The antibody covers a patch of large ribosomal subunit protein eL22 formed mostly by three loop segments, where aromatic and aliphatic side chains lie among a few aspartates.

Target sequence: MAIIKPAPIPSRKFVIDCTKPVNDGVFDVALFEKFLHDRIKVHGKTGNLDHIVNVSRSGAVVTISVQNIEFSKRYLKYLSKKFLKKNSLKDWLRVVSLDKATYQLRYYNINADAAEESSDEE

Starting Fv: VH: QVQLQQSGPRLVRPSQTLSLTCAISGDSISRRGVRWNWIRQSPSRGLEWLGYTKYSSGWGNDYAVSVKSRITVNPDTSRNQFTLQLNSVTPEDTALYYCARDTLEQGLEYWGQGTLVTVSS VL: QSALTQPASVSGSPGQSITISCTGTSSDFVNYGLMSWYQQHPDKAPKVLLYYVNKRASGVSSRFSGSKSGNTASLTISGLQAEDQADYHCSSLVNFKIIVFGGGTKLTVL

All structures and binding effects described here are predicted, not measured. Numbering is sequential along each chain. Antibody residues are marked VH or VL, and unmarked residues belong to the target.

## Variant 1: VH R101F/T103V/L104I

In CDR-H3, VH Arg101 grazes Ile110, VH Thr103 rests against it, and VH Leu104 lies among Val26, Trp92 and Tyr107. Introduced into the starting design, these mutations produce a large loss in predicted binding. The variant cannot be placed reliably on the target, so a poorer fit of the branched replacements is only a guess.

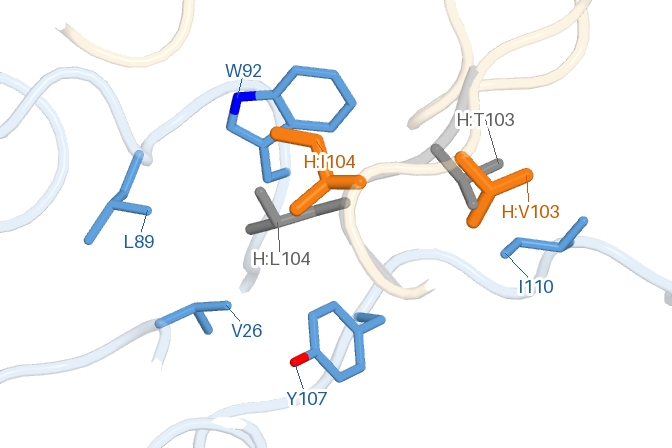
VH L104I/T103V overlaid on the earlier pose near Val26, Trp92, Tyr107 and Ile110, with old side chains gray, new ones orange and target residues blue. Each close-up shows one of several predicted models, with close polar atoms joined by dashes; the description keeps to bonds found in a majority of the models.

## Variant 2: VH S56Y/L104V and VL F96Y

VH Ser56 in CDR-H2 hydrogen-bonds to Asp91, and VH Leu104 meets Val26, Trp92 and Tyr107. VL Phe96 in CDR-L3 covers Val26, Ser88 and Leu89 while its backbone hydrogen-bonds to Trp92. The combination is expected to weaken binding severely. No dependable pose emerges, and the effect of shortening the leucine cannot be separated from that of either tyrosine.

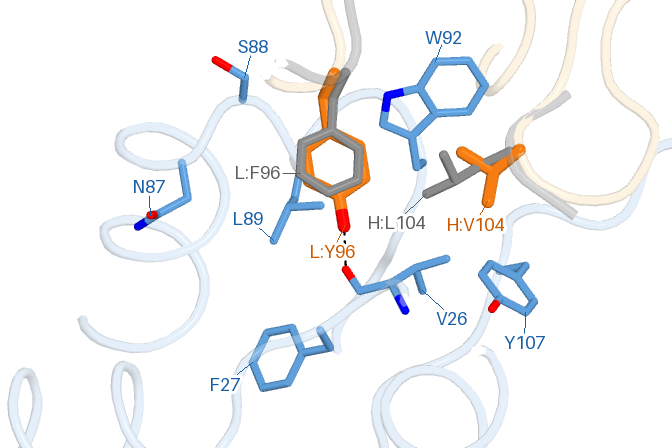
VL F96Y and VH L104V beside Val26, Leu89, Trp92 and Tyr107.

## Variant 3: VH R101N/T103Q

Amides replace VH Arg101, which skims Ile110, and VH Thr103, which leans on it. Computed affinity falls far below that of the starting design. The binding mode is uncertain, but a flexible, polar glutamine may be a poorer neighbour for isoleucine than compact threonine.

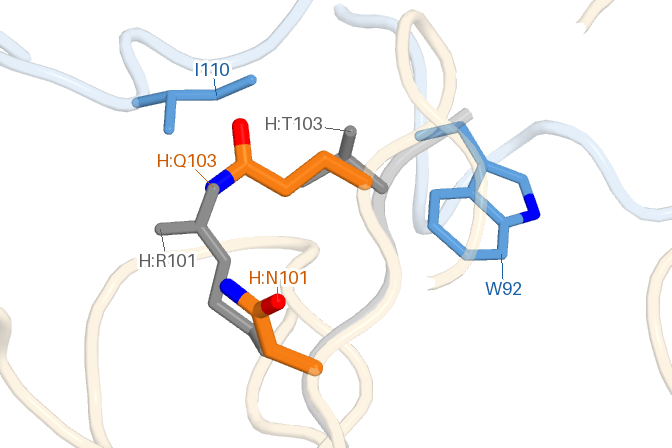
VH T103Q/R101N overlaid on the earlier pose, with Trp92 and Ile110.

## Variant 4: VH R35S and VL F96I

Both original residues meet Trp92, VH Arg35 by packing from CDR-H1 and VL Phe96 through its backbone. The predicted outcome is a large loss of affinity. There is no trustworthy pose, though two smaller side chains could leave Trp92 and the Val26 region less well covered.

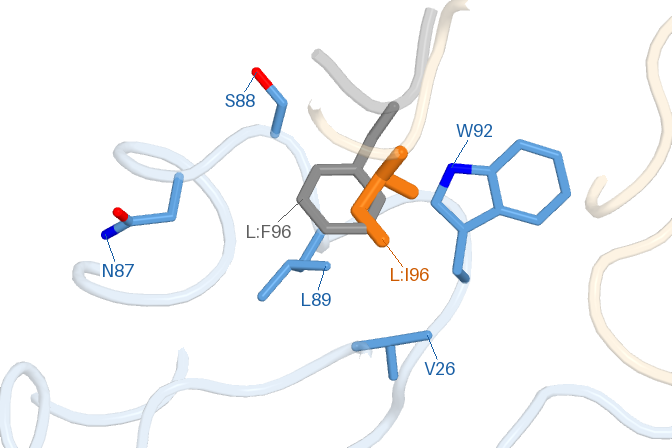
VL F96I near Val26, Ser88, Leu89 and Trp92.

## Variant 5: VH L104R and VL F96N

VH Leu104 and VL Phe96 share Val26, and between them also contact Ser88, Leu89, Trp92 and Tyr107. Against the starting design, this variant loses heavily on modelled affinity. Its contacts are unresolved, but burying a charge and an amide against largely nonpolar surface is probably costly.

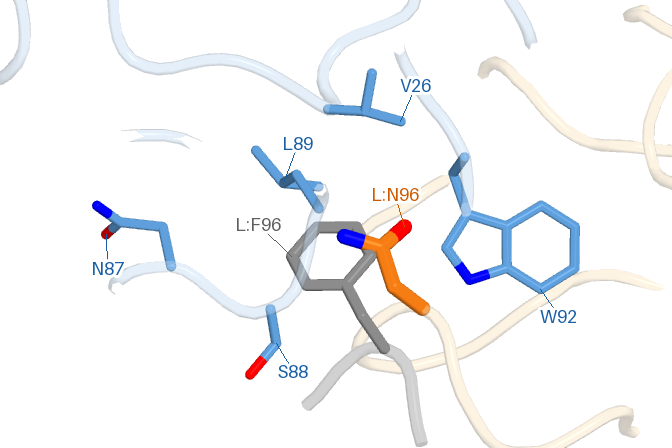
VL F96N near Val26, Ser88, Leu89 and Trp92.

## Variant 6: VH R31N/R32I

In CDR-H1, VH Arg31 lies along Ile110 and hydrogen-bonds to its backbone, while VH Arg32 rests on Tyr108. Replacing both produces a steep loss in predicted binding. The complex has no well-defined arrangement, although the shorter residues plausibly lack the reach that lets arginine both pack and donate hydrogen bonds.

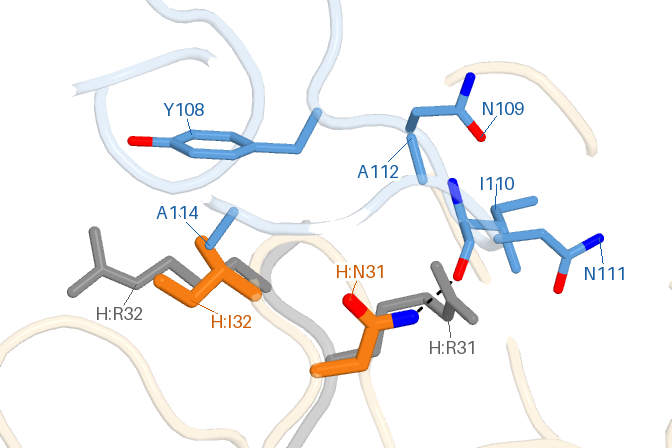
VH R31N/R32I alongside Tyr108, Asn109, Ile110 and Asn111.

## Variant 7: VH R31Q/G33R/S56H

VH Arg31 bonds to the Ile110 backbone and VH Ser56 to Asp91, while VH Gly33 brushes Asp91, Trp92 and Tyr108. These mutations are expected to weaken binding greatly. Arginine may be too bulky for the glycine's site, but three changes and an unreliable pose leave that unproven.

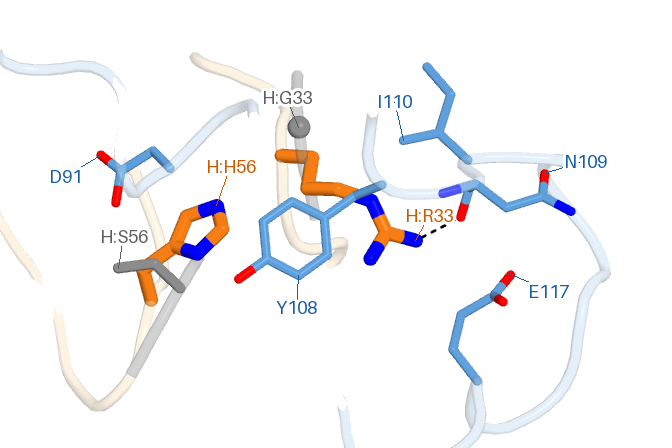
VH G33R/S56H with Asp91, Tyr108 and Ile110.

## Variant 8: VH R31S/K54R and VL Y32S

VH Arg31 contacts Ile110, VH Lys54 forms a salt bridge with Asp91, and VL Tyr32 in CDR-L1 has no consistent partner. Computed affinity declines, though less drastically than in the preceding variants. No convincing pose is available to explain why, and the starting design remains the best so far.

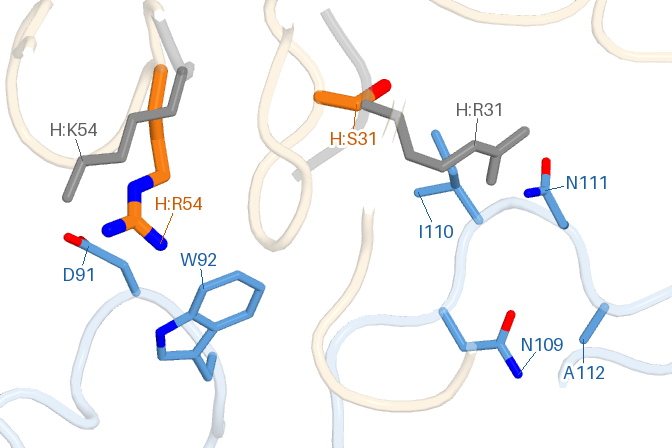
VH K54R/R31S with Asp91, Trp92 and Ile110.

## Variant 9: VL F96Y

This mutation adds a hydroxyl to the ring covering Val26, Ser88 and Leu89. The prediction is a gain of affinity, making this the best design so far.

VL Tyr96 keeps the packing and the backbone bond to Trp92, and adds a hydrogen bond to the Val26 backbone. Elsewhere, VH Arg32 gains a salt bridge with Glu121 and VH Ser56 settles against Asp91. The likely benefit is a new polar contact at no cost in aromatic packing. Variant 2's loss therefore probably involved its VH mutations.

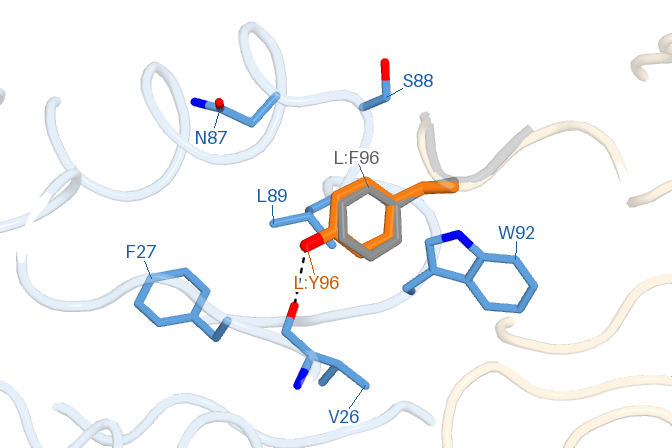
VL F96Y among Val26, Phe27, Ser88, Leu89 and Trp92.

## Variant 10: VH R31Y/S56G/L104R

With VL Tyr96 in place, VH Arg31 only skims Asn109 and Ile110. VH Ser56 bonds to Asp91, and VH Leu104 still meets Val26, Trp92 and Tyr107. Against the best design so far, the variant loses badly on predicted affinity. Its pose is undetermined, but it shares VH L104R with variant 5, suggesting that this hydrophobic site tolerates charge poorly.

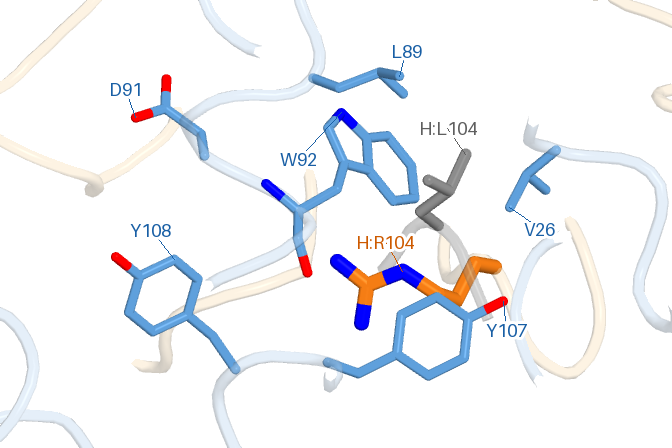
VH L104R near Val26, Trp92 and Tyr107.

## Variant 11: VH K54N/E105Q

Neutral amides replace VH Lys54, which packs and pairs with Asp91, and VH Glu105, which lies against Tyr107. Introduced into the best design so far, they produce a gain in predicted binding, and both are carried forward.

VH Asn54 hydrogen-bonds to Asp91, VH Gln105 stays on Tyr107, and VH Val34 now reaches Ile110. The VH Arg32 salt bridge and the VH Ser56 packing disappear. Amides may keep the same partners while costing less to remove from water, though neither mutation can be credited alone.

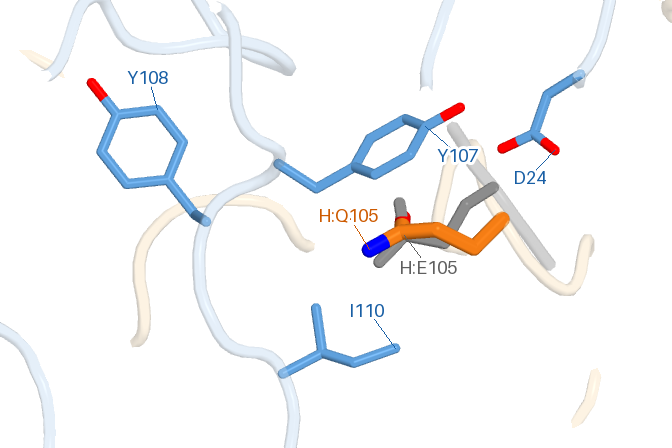
VH E105Q with Asp24, Tyr107, Tyr108 and Ile110.

## Variant 12: VH R35H/D102L and VL Y96F

VH Arg35 rests on Trp92, which VH Asp102 scarcely reaches. The VL reversion removes the hydroxyl bonded to the Val26 backbone. Together the mutations are expected to improve binding, and all three pass into the best design so far.

VH His35, VH Leu102 and VL Phe96 all press against Trp92, and the histidine also hydrogen-bonds to Asp91. VH Gly33 gains a main-chain bond with the Asp91 backbone, and VH Gln105 and VH Gln106 reach Ile110, while VH Leu104 leaves Val26. A snugger, less charged enclosure for the indole probably explains the gain. Whether the reversion helps or is merely outweighed is unknown.

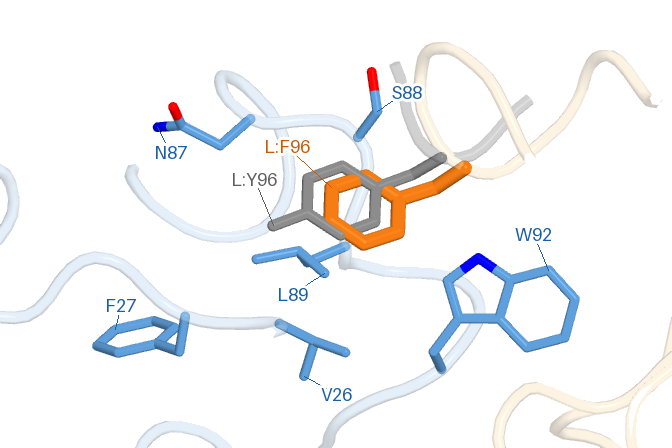
VL Y96F among Val26, Ser88, Leu89 and Trp92.

## Variant 13: VH H35M/S56Y

VH His35 engages both Asp91 and Trp92, whereas VH Ser56 now only grazes Lys90 and Asp91. Computed affinity drops sharply relative to the best design so far.

VH Met35 keeps contact with Trp92 but loses the Asp91 hydrogen bond, and VH Tyr56 spreads over Lys90, Asp91 and Tyr108. Covering a carboxylate while removing one of its donors may cost more than the extra packing returns.

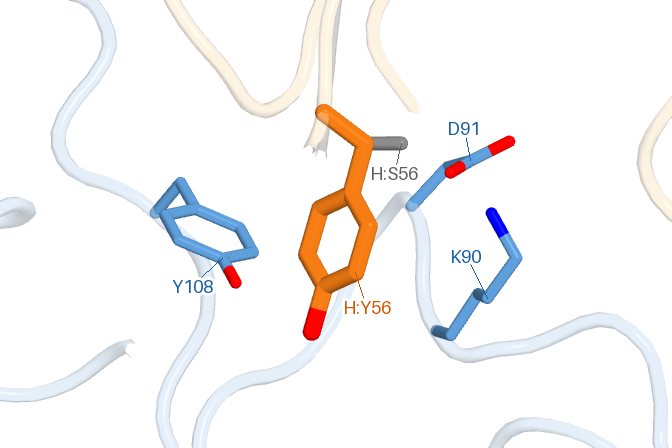
VH S56Y beside Lys90, Asp91 and Tyr108.

## Variant 14: VH G33S

VH Gly33 is hydrogen-bonded to Asp91, backbone to backbone. With serine there, the predicted outcome is a large loss of affinity.

VH Ser33 bonds to the Asp91 backbone and touches Trp92 and Tyr108. However, VH Thr103 and VH Gln106 come off Ile110, and VL Tyr52 loses a hydrogen bond to Tyr107. Even a small side chain seems to shift the interface, which would also fit the result with arginine in variant 7.

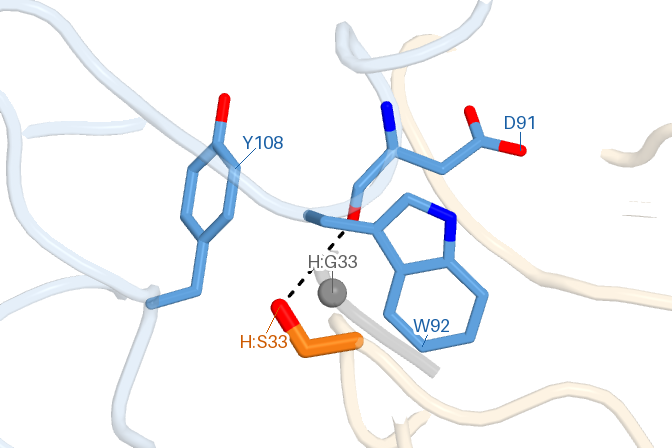
VH G33S beside Asp91, Trp92 and Tyr108.

## What the target favors

The overall best is variant 12, predicted to bind far better than the start. It carries VH R35H/K54N/D102L/E105Q, with VL back at its original sequence.

Final Fv: VH: QVQLQQSGPRLVRPSQTLSLTCAISGDSISRRGVHWNWIRQSPSRGLEWLGYTNYSSGWGNDYAVSVKSRITVNPDTSRNQFTLQLNSVTPEDTALYYCARLTLQQGLEYWGQGTLVTVSS VL: QSALTQPASVSGSPGQSITISCTGTSSDFVNYGLMSWYQQHPDKAPKVLLYYVNKRASGVSSRFSGSKSGNTASLTISGLQAEDQADYHCSSLVNFKIIVFGGGTKLTVL

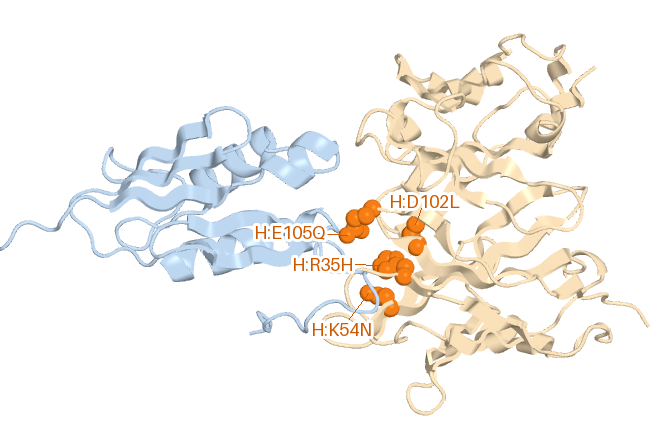
The final complex, with the target pale blue, the antibody pale orange and side chains that differ from the start as orange spheres.

The predictions favor enclosing Trp92 with VH His35, leucines at VH 102 and 104, and an aromatic ring at VL 96 that also covers Val26, Ser88 and Leu89. Tyrosine is favored at VL 96 in the only isolated comparison, although the best design has phenylalanine. For Asp91 they favor compact hydrogen-bonding partners, VH His35 and VH Asn54, with glycine at VH 33 allowing the backbones to meet. Along Tyr107 to Ile110, they favor arginines at VH 31 and 32, threonine at VH 103 and neutral glutamines at VH 105 and 106.

They most directly disfavor a side chain at VH 33. On the weaker evidence of combined mutations, they also disfavor charge or beta-branching at VH 104, nonaromatic residues at VL 96, and replacing VH Ser56 or VH Arg101.